# Nanobody mutations against a Cutaneotrichosporon F5/8 type C domain-containing protein

Target sequence: MDQDLIPAGTTVHVPHTLVGTRRLSMLNDDDAGWTSTSTPTWINLRFPAPITASRIAITFHGGFVATSIILSASKKLAKVFPEDVNRRQVFQFPKTEMETLKLEMPGSTDNQGRITVYRVEVLE

Starting nanobody (VHH): QVKLEESGGGLVQAGGSLRLSCAASGRTFSIDNMGWFRQTPGKERELVAAIIWDDGITHYADSVKGRFTISRDNAKSTVYLQMNSLKPEDTAVYYCAAYDPVLERNYWGPGTQVTVSS

The site comprised the target's His16–Arg22 loop, the adjoining helical residues Arg23 and Leu24, and the loop residues Thr37, Ser38, Asn111, Gln112 and Arg114. Numbering runs sequentially along each chain, without an antibody scheme. All structures and binding effects here were computed, so they are plausible estimates rather than measurements.

## 1. Y99L

Y99L, in CDR3, underperformed the starting design by a wide margin in silico. The nanobody's Tyr99 had rested against target Thr17 and Val19, and with leucine the model found no reliable binding arrangement. A smaller aliphatic group apparently could not replace the broad, polar-tipped ring.

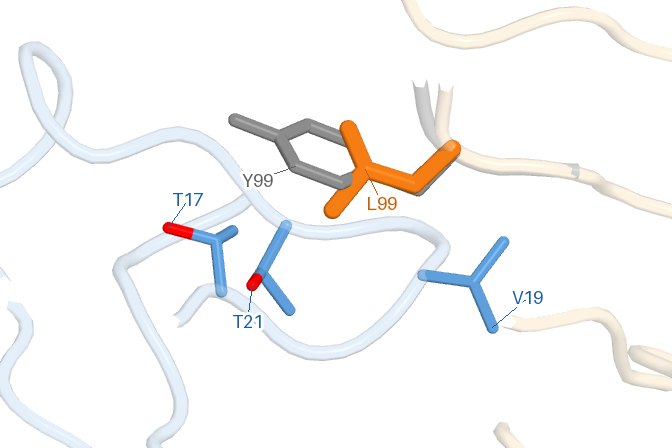
Y99L overlaid on the earlier pose near target Thr17, Val19 and Thr21, with the old side chain gray, the new one orange and target residues blue. In every panel, a dashed line is a polar contact in that particular model; the description keeps to bonds found in a majority of the models.

## 2. Y99G

A large predicted loss followed Y99G. Glycine removed the side chain covering target Thr17 and Val19, and the placement of the nanobody again became uncertain. Both the missing surface and a more flexible CDR3 may have contributed.

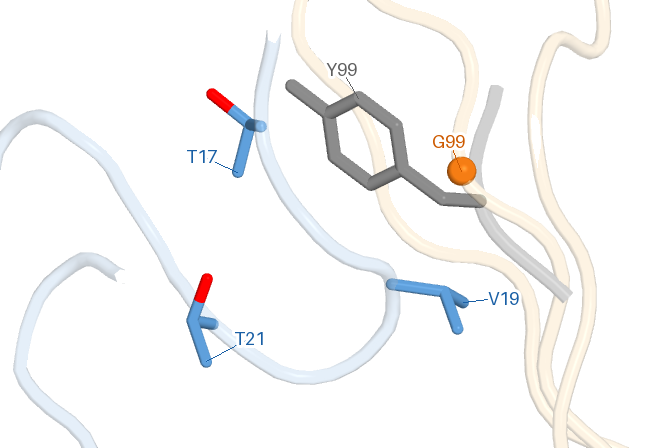
Y99G beside target Thr17, Val19 and Thr21.

## 3. I57R

The predicted effect of I57R, in CDR2, was positive, and this variant became the current lead. The nanobody's Ile57 had made no consistent contact, whereas arginine hydrogen-bonded to the backbone of target Thr37. A polar side chain may suit this edge of the site better, although the bond was not necessarily the cause of the gain.

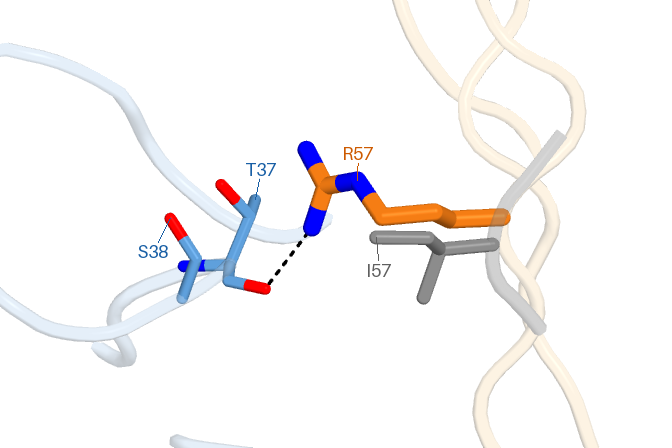
I57R with target Thr37 and Ser38.

## 4. E104G

E104G, in CDR3, underperformed the current lead in silico. The nanobody's Glu104 had lain against target Arg23 and formed a salt bridge with it, while glycine only grazed that residue. Leaving the arginine without its acidic partner was the likely cost.

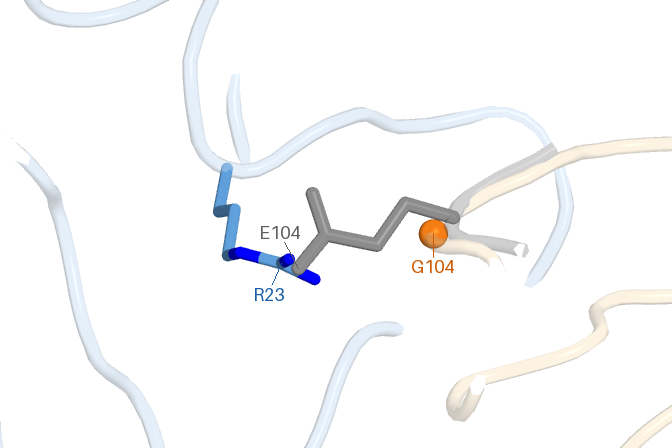
E104G next to target Arg23.

## 5. I52F

I52F brought a predicted loss. In CDR2, phenylalanine kept isoleucine's contact with target Thr37 and also reached His16, while CDR3 gained contacts with target Arg22 and Arg23. However, the nanobody's Asn33 lost target Leu18, Arg57 lost its bond to Thr37, and His59 lost Gln112. The larger ring seemed to shift the fit at the expense of existing interactions.

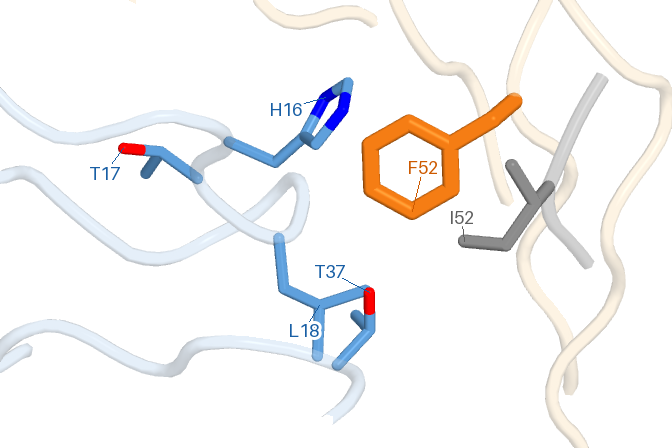
I52F among target His16, Thr17, Leu18 and Thr37.

## 6. N33A

For N33A, in CDR1, the predicted effect was strongly negative. The nanobody's Asn33 had hydrogen-bonded to the backbone of target Thr17 and Val19 and packed against Leu18 and Val19. Alanine, short and without an amide, scarcely reached the loop. The nanobody's His59 also lost target Gln112 and Arg114, and new contacts elsewhere evidently did not compensate.

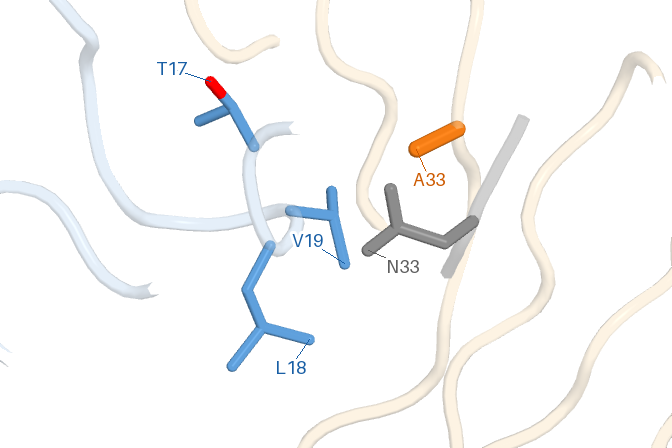
N33A facing target Thr17, Leu18 and Val19.

## 7. R57S

R57S was about level with the current lead in silico, and arginine was retained. Serine gave up the hydrogen bond to the backbone of target Thr37 and made no lasting contact of its own. That bond therefore seemed dispensable, leaving the advantage over isoleucine unexplained by contacts.

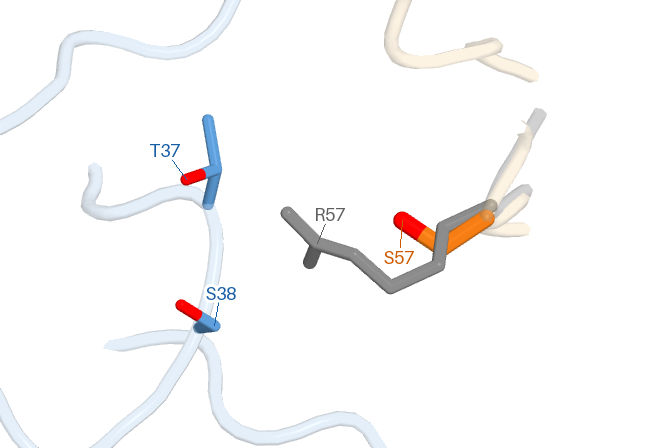
R57S near target Thr37 and Ser38.

## 8. E104D

E104D outperformed the current lead in silico and replaced it, carrying I57R forward. Aspartate kept the salt bridge to target Arg23, added packing against Arg22, and hydrogen-bonded to the backbone of Arg23 and Leu24. The shorter side chain probably placed its carboxylate where it could accept bonds from backbone NH groups, often exposed at the start of a helix.

The nanobody's Tyr99 and the backbone of Pro101 also gained hydrogen bonds to target Arg23. Farther away, its Arg57 bonded to target Ser38, while His59 lost Gln112.

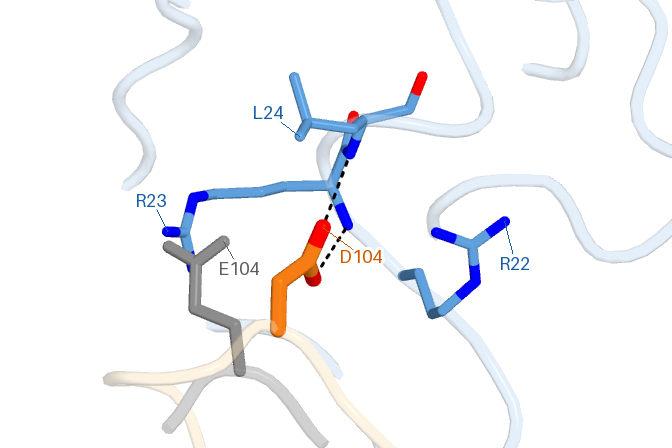
E104D with target Arg22, Arg23 and Leu24.

## 9. D104N

D104N produced a large predicted loss. Asparagine still packed against target Arg22 and Arg23 and bonded to the Arg23 backbone, but the salt bridge and the bond to Leu24 disappeared. Because the two side chains are nearly the same size, the comparison pointed to the charged carboxylate as the important feature.

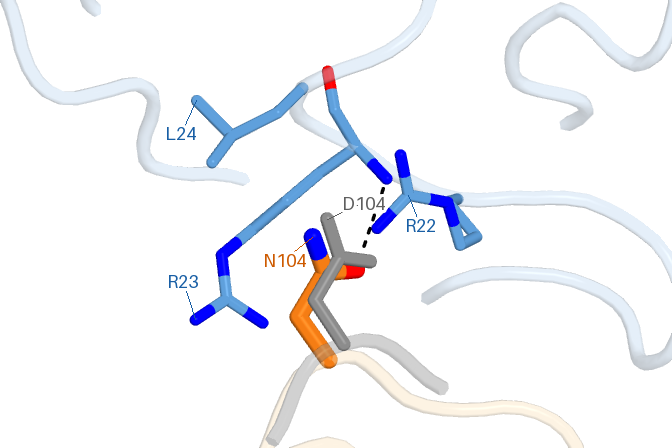
D104N beside target Arg22, Arg23 and Leu24.

## 10. D104F

D104F also fell far below the current lead in silico. Phenylalanine lay against target Arg23 but offered neither aspartate's charge nor its hydrogen bonds. The nanobody's Tyr99 lost its bond to that arginine, and framework Glu44 came close to the like-charged target Asp31. Aromatic packing appeared to be a poor substitute for the polar network.

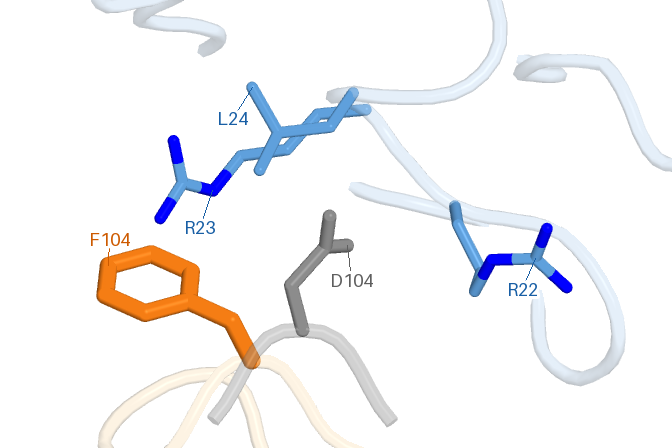
D104F against target Arg22, Arg23 and Leu24.

## 11. Y99R

Y99R had a negative predicted effect. Arginine preserved the packing on target Thr17 and Val19 and added hydrogen bonds to the backbone of Thr17 and Thr21, perhaps explaining why a pose survived, unlike with leucine or glycine. But it replaced tyrosine's hydrogen bond to target Arg23 with a nearby positive charge, which was probably repulsive.

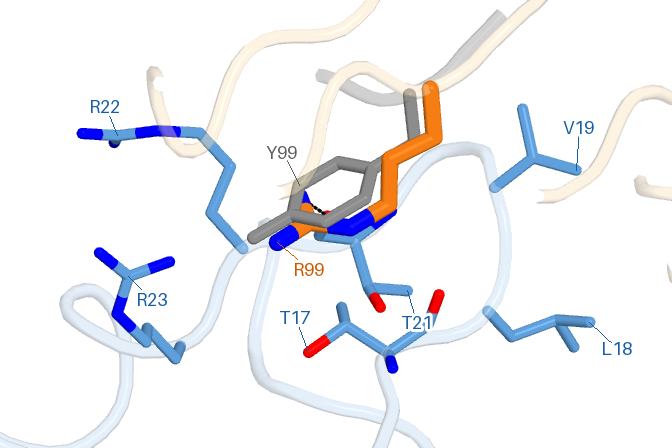
Y99R among target Thr17, Leu18, Val19, Thr21, Arg22 and Arg23.

## 12. A98P

With A98P, the predicted loss was large. The nanobody's Ala98, at the base of CDR3, had only brushed target Val19, yet proline left no dependable pose. So slight a contact could not explain this. Proline, which restricts the backbone and lacks an NH group, may have distorted the loop.

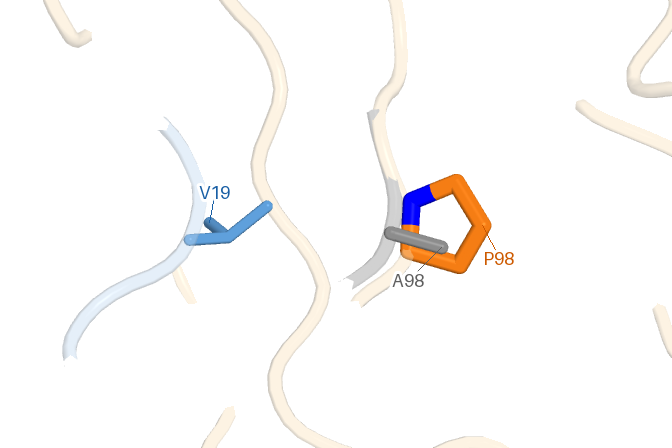
A98P overlaid on the earlier pose near target Val19.

## 13. A98Y

The predicted effect of A98Y was roughly neutral, so alanine stayed. Despite its size, tyrosine made the same marginal contact with target Val19. The position seemed to tolerate bulk without benefiting from it, consistent with proline's problem lying in the backbone.

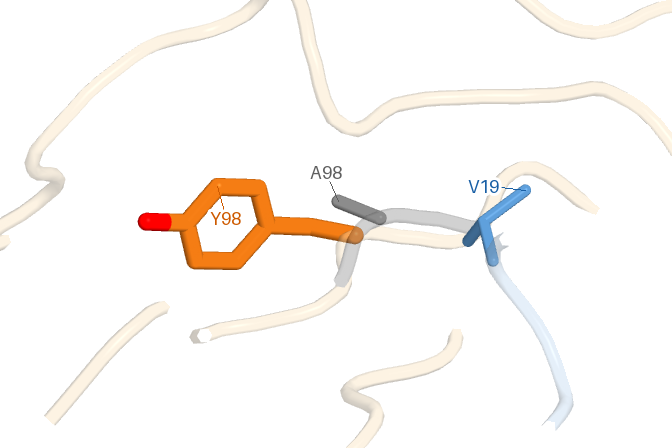
A98Y next to target Val19.

## 14. R57Y

R57Y gave neither a clear predicted gain nor a loss, and was not carried forward. The nanobody's Arg57 had bonded to target Ser38 and the Thr37 backbone, whereas tyrosine found no stable partner. As with serine, those bonds appeared to matter little.

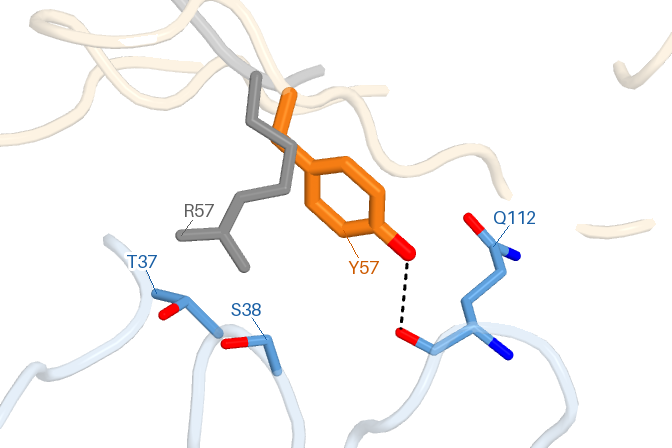
R57Y near target Thr37, Ser38 and Gln112.

## 15. G35Y

G35Y underperformed severely in silico. The nanobody's Gly35, in CDR1, had sat just within reach of target Val19, and with tyrosine the complex could not be placed with confidence. The ring probably filled space needed by the target loop or by neighboring nanobody side chains.

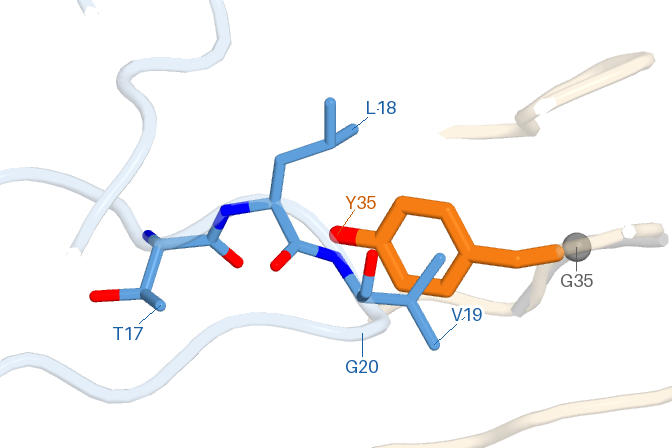
G35Y overlaid on the earlier pose with target Thr17, Leu18, Val19 and Gly20.

## 16. N33L

N33L led to a large predicted loss. Leucine resembles asparagine in size but cannot make its hydrogen bonds to the backbone of target Thr17 and Val19, and no convincing pose emerged. Together with the alanine variant, this suggested that the position needed the amide's polar groups.

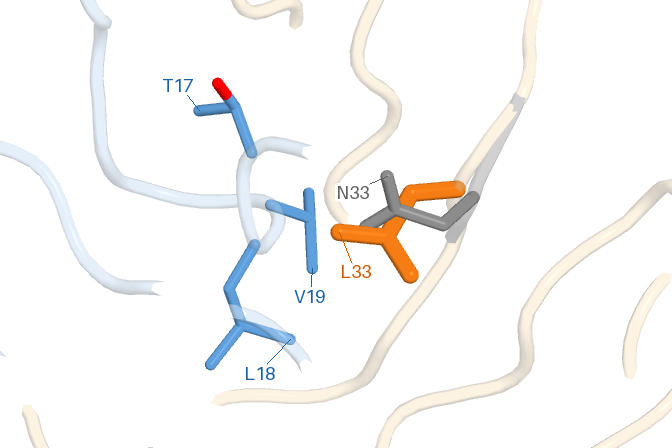
N33L overlaid on the earlier pose beside target Thr17, Leu18 and Val19.

## 17. D54H

D54H, in CDR2, gave a predicted gain and became the current lead. The nanobody's Asp54 had hardly met target His16, whereas histidine both packed against it and hydrogen-bonded to it. An imidazole offers a flat face along with polar atoms, which plausibly suited this partner. Nearby, the nanobody's Arg57 exchanged its bond to target Ser38 for packing, and His59 traded packing on Thr37 for Gln112.

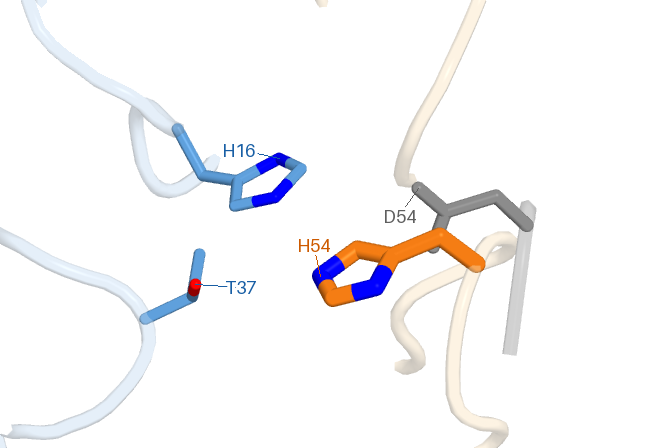
D54H with target His16 and Thr37.

## Final design

The best design overall was D54H+I57R+E104D, which far outperformed the starting nanobody in silico and had a confidently predicted interface.

Final sequence: QVKLEESGGGLVQAGGSLRLSCAASGRTFSIDNMGWFRQTPGKERELVAAIIWHDGRTHYADSVKGRFTISRDNAKSTVYLQMNSLKPEDTAVYYCAAYDPVLDRNYWGPGTQVTVSS

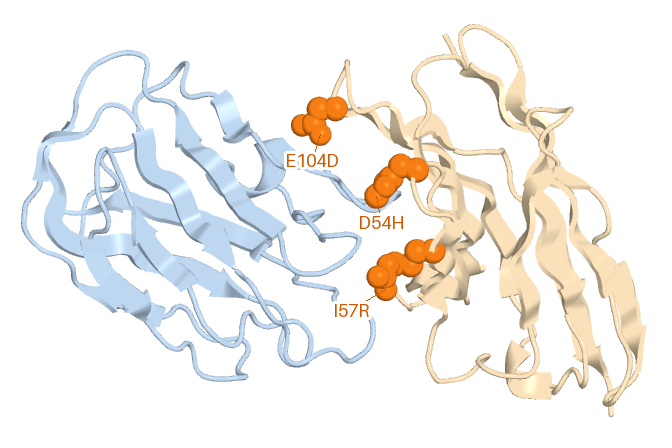
The whole final complex, with the target pale blue, the nanobody pale orange and the side chains that differ from the start as orange spheres.

## What the target wants from a binder

The predictions favored close complementarity to the target's Thr17–Thr21 stretch, with nanobody Asn33 bonding to its backbone and Tyr99 covering Thr17 and Val19. Nanobody Phe37, Asn106 and Trp108 also met this stretch, and His59 and Tyr60 engaged target Gln112, although none of these was mutated.

At target Arg23 and Leu24, the preferred partner was a short acidic side chain, the nanobody's Asp104. Histidine at nanobody position 54 suited target His16, and isoleucine was favored over phenylalanine at 52. Position 57 accepted arginine, serine or tyrosine about equally.

The predictions argued against uncharged residues at nanobody position 104, nonpolar replacements for Asn33, smaller or positively charged residues at 99, bulk at 35 and proline at 98.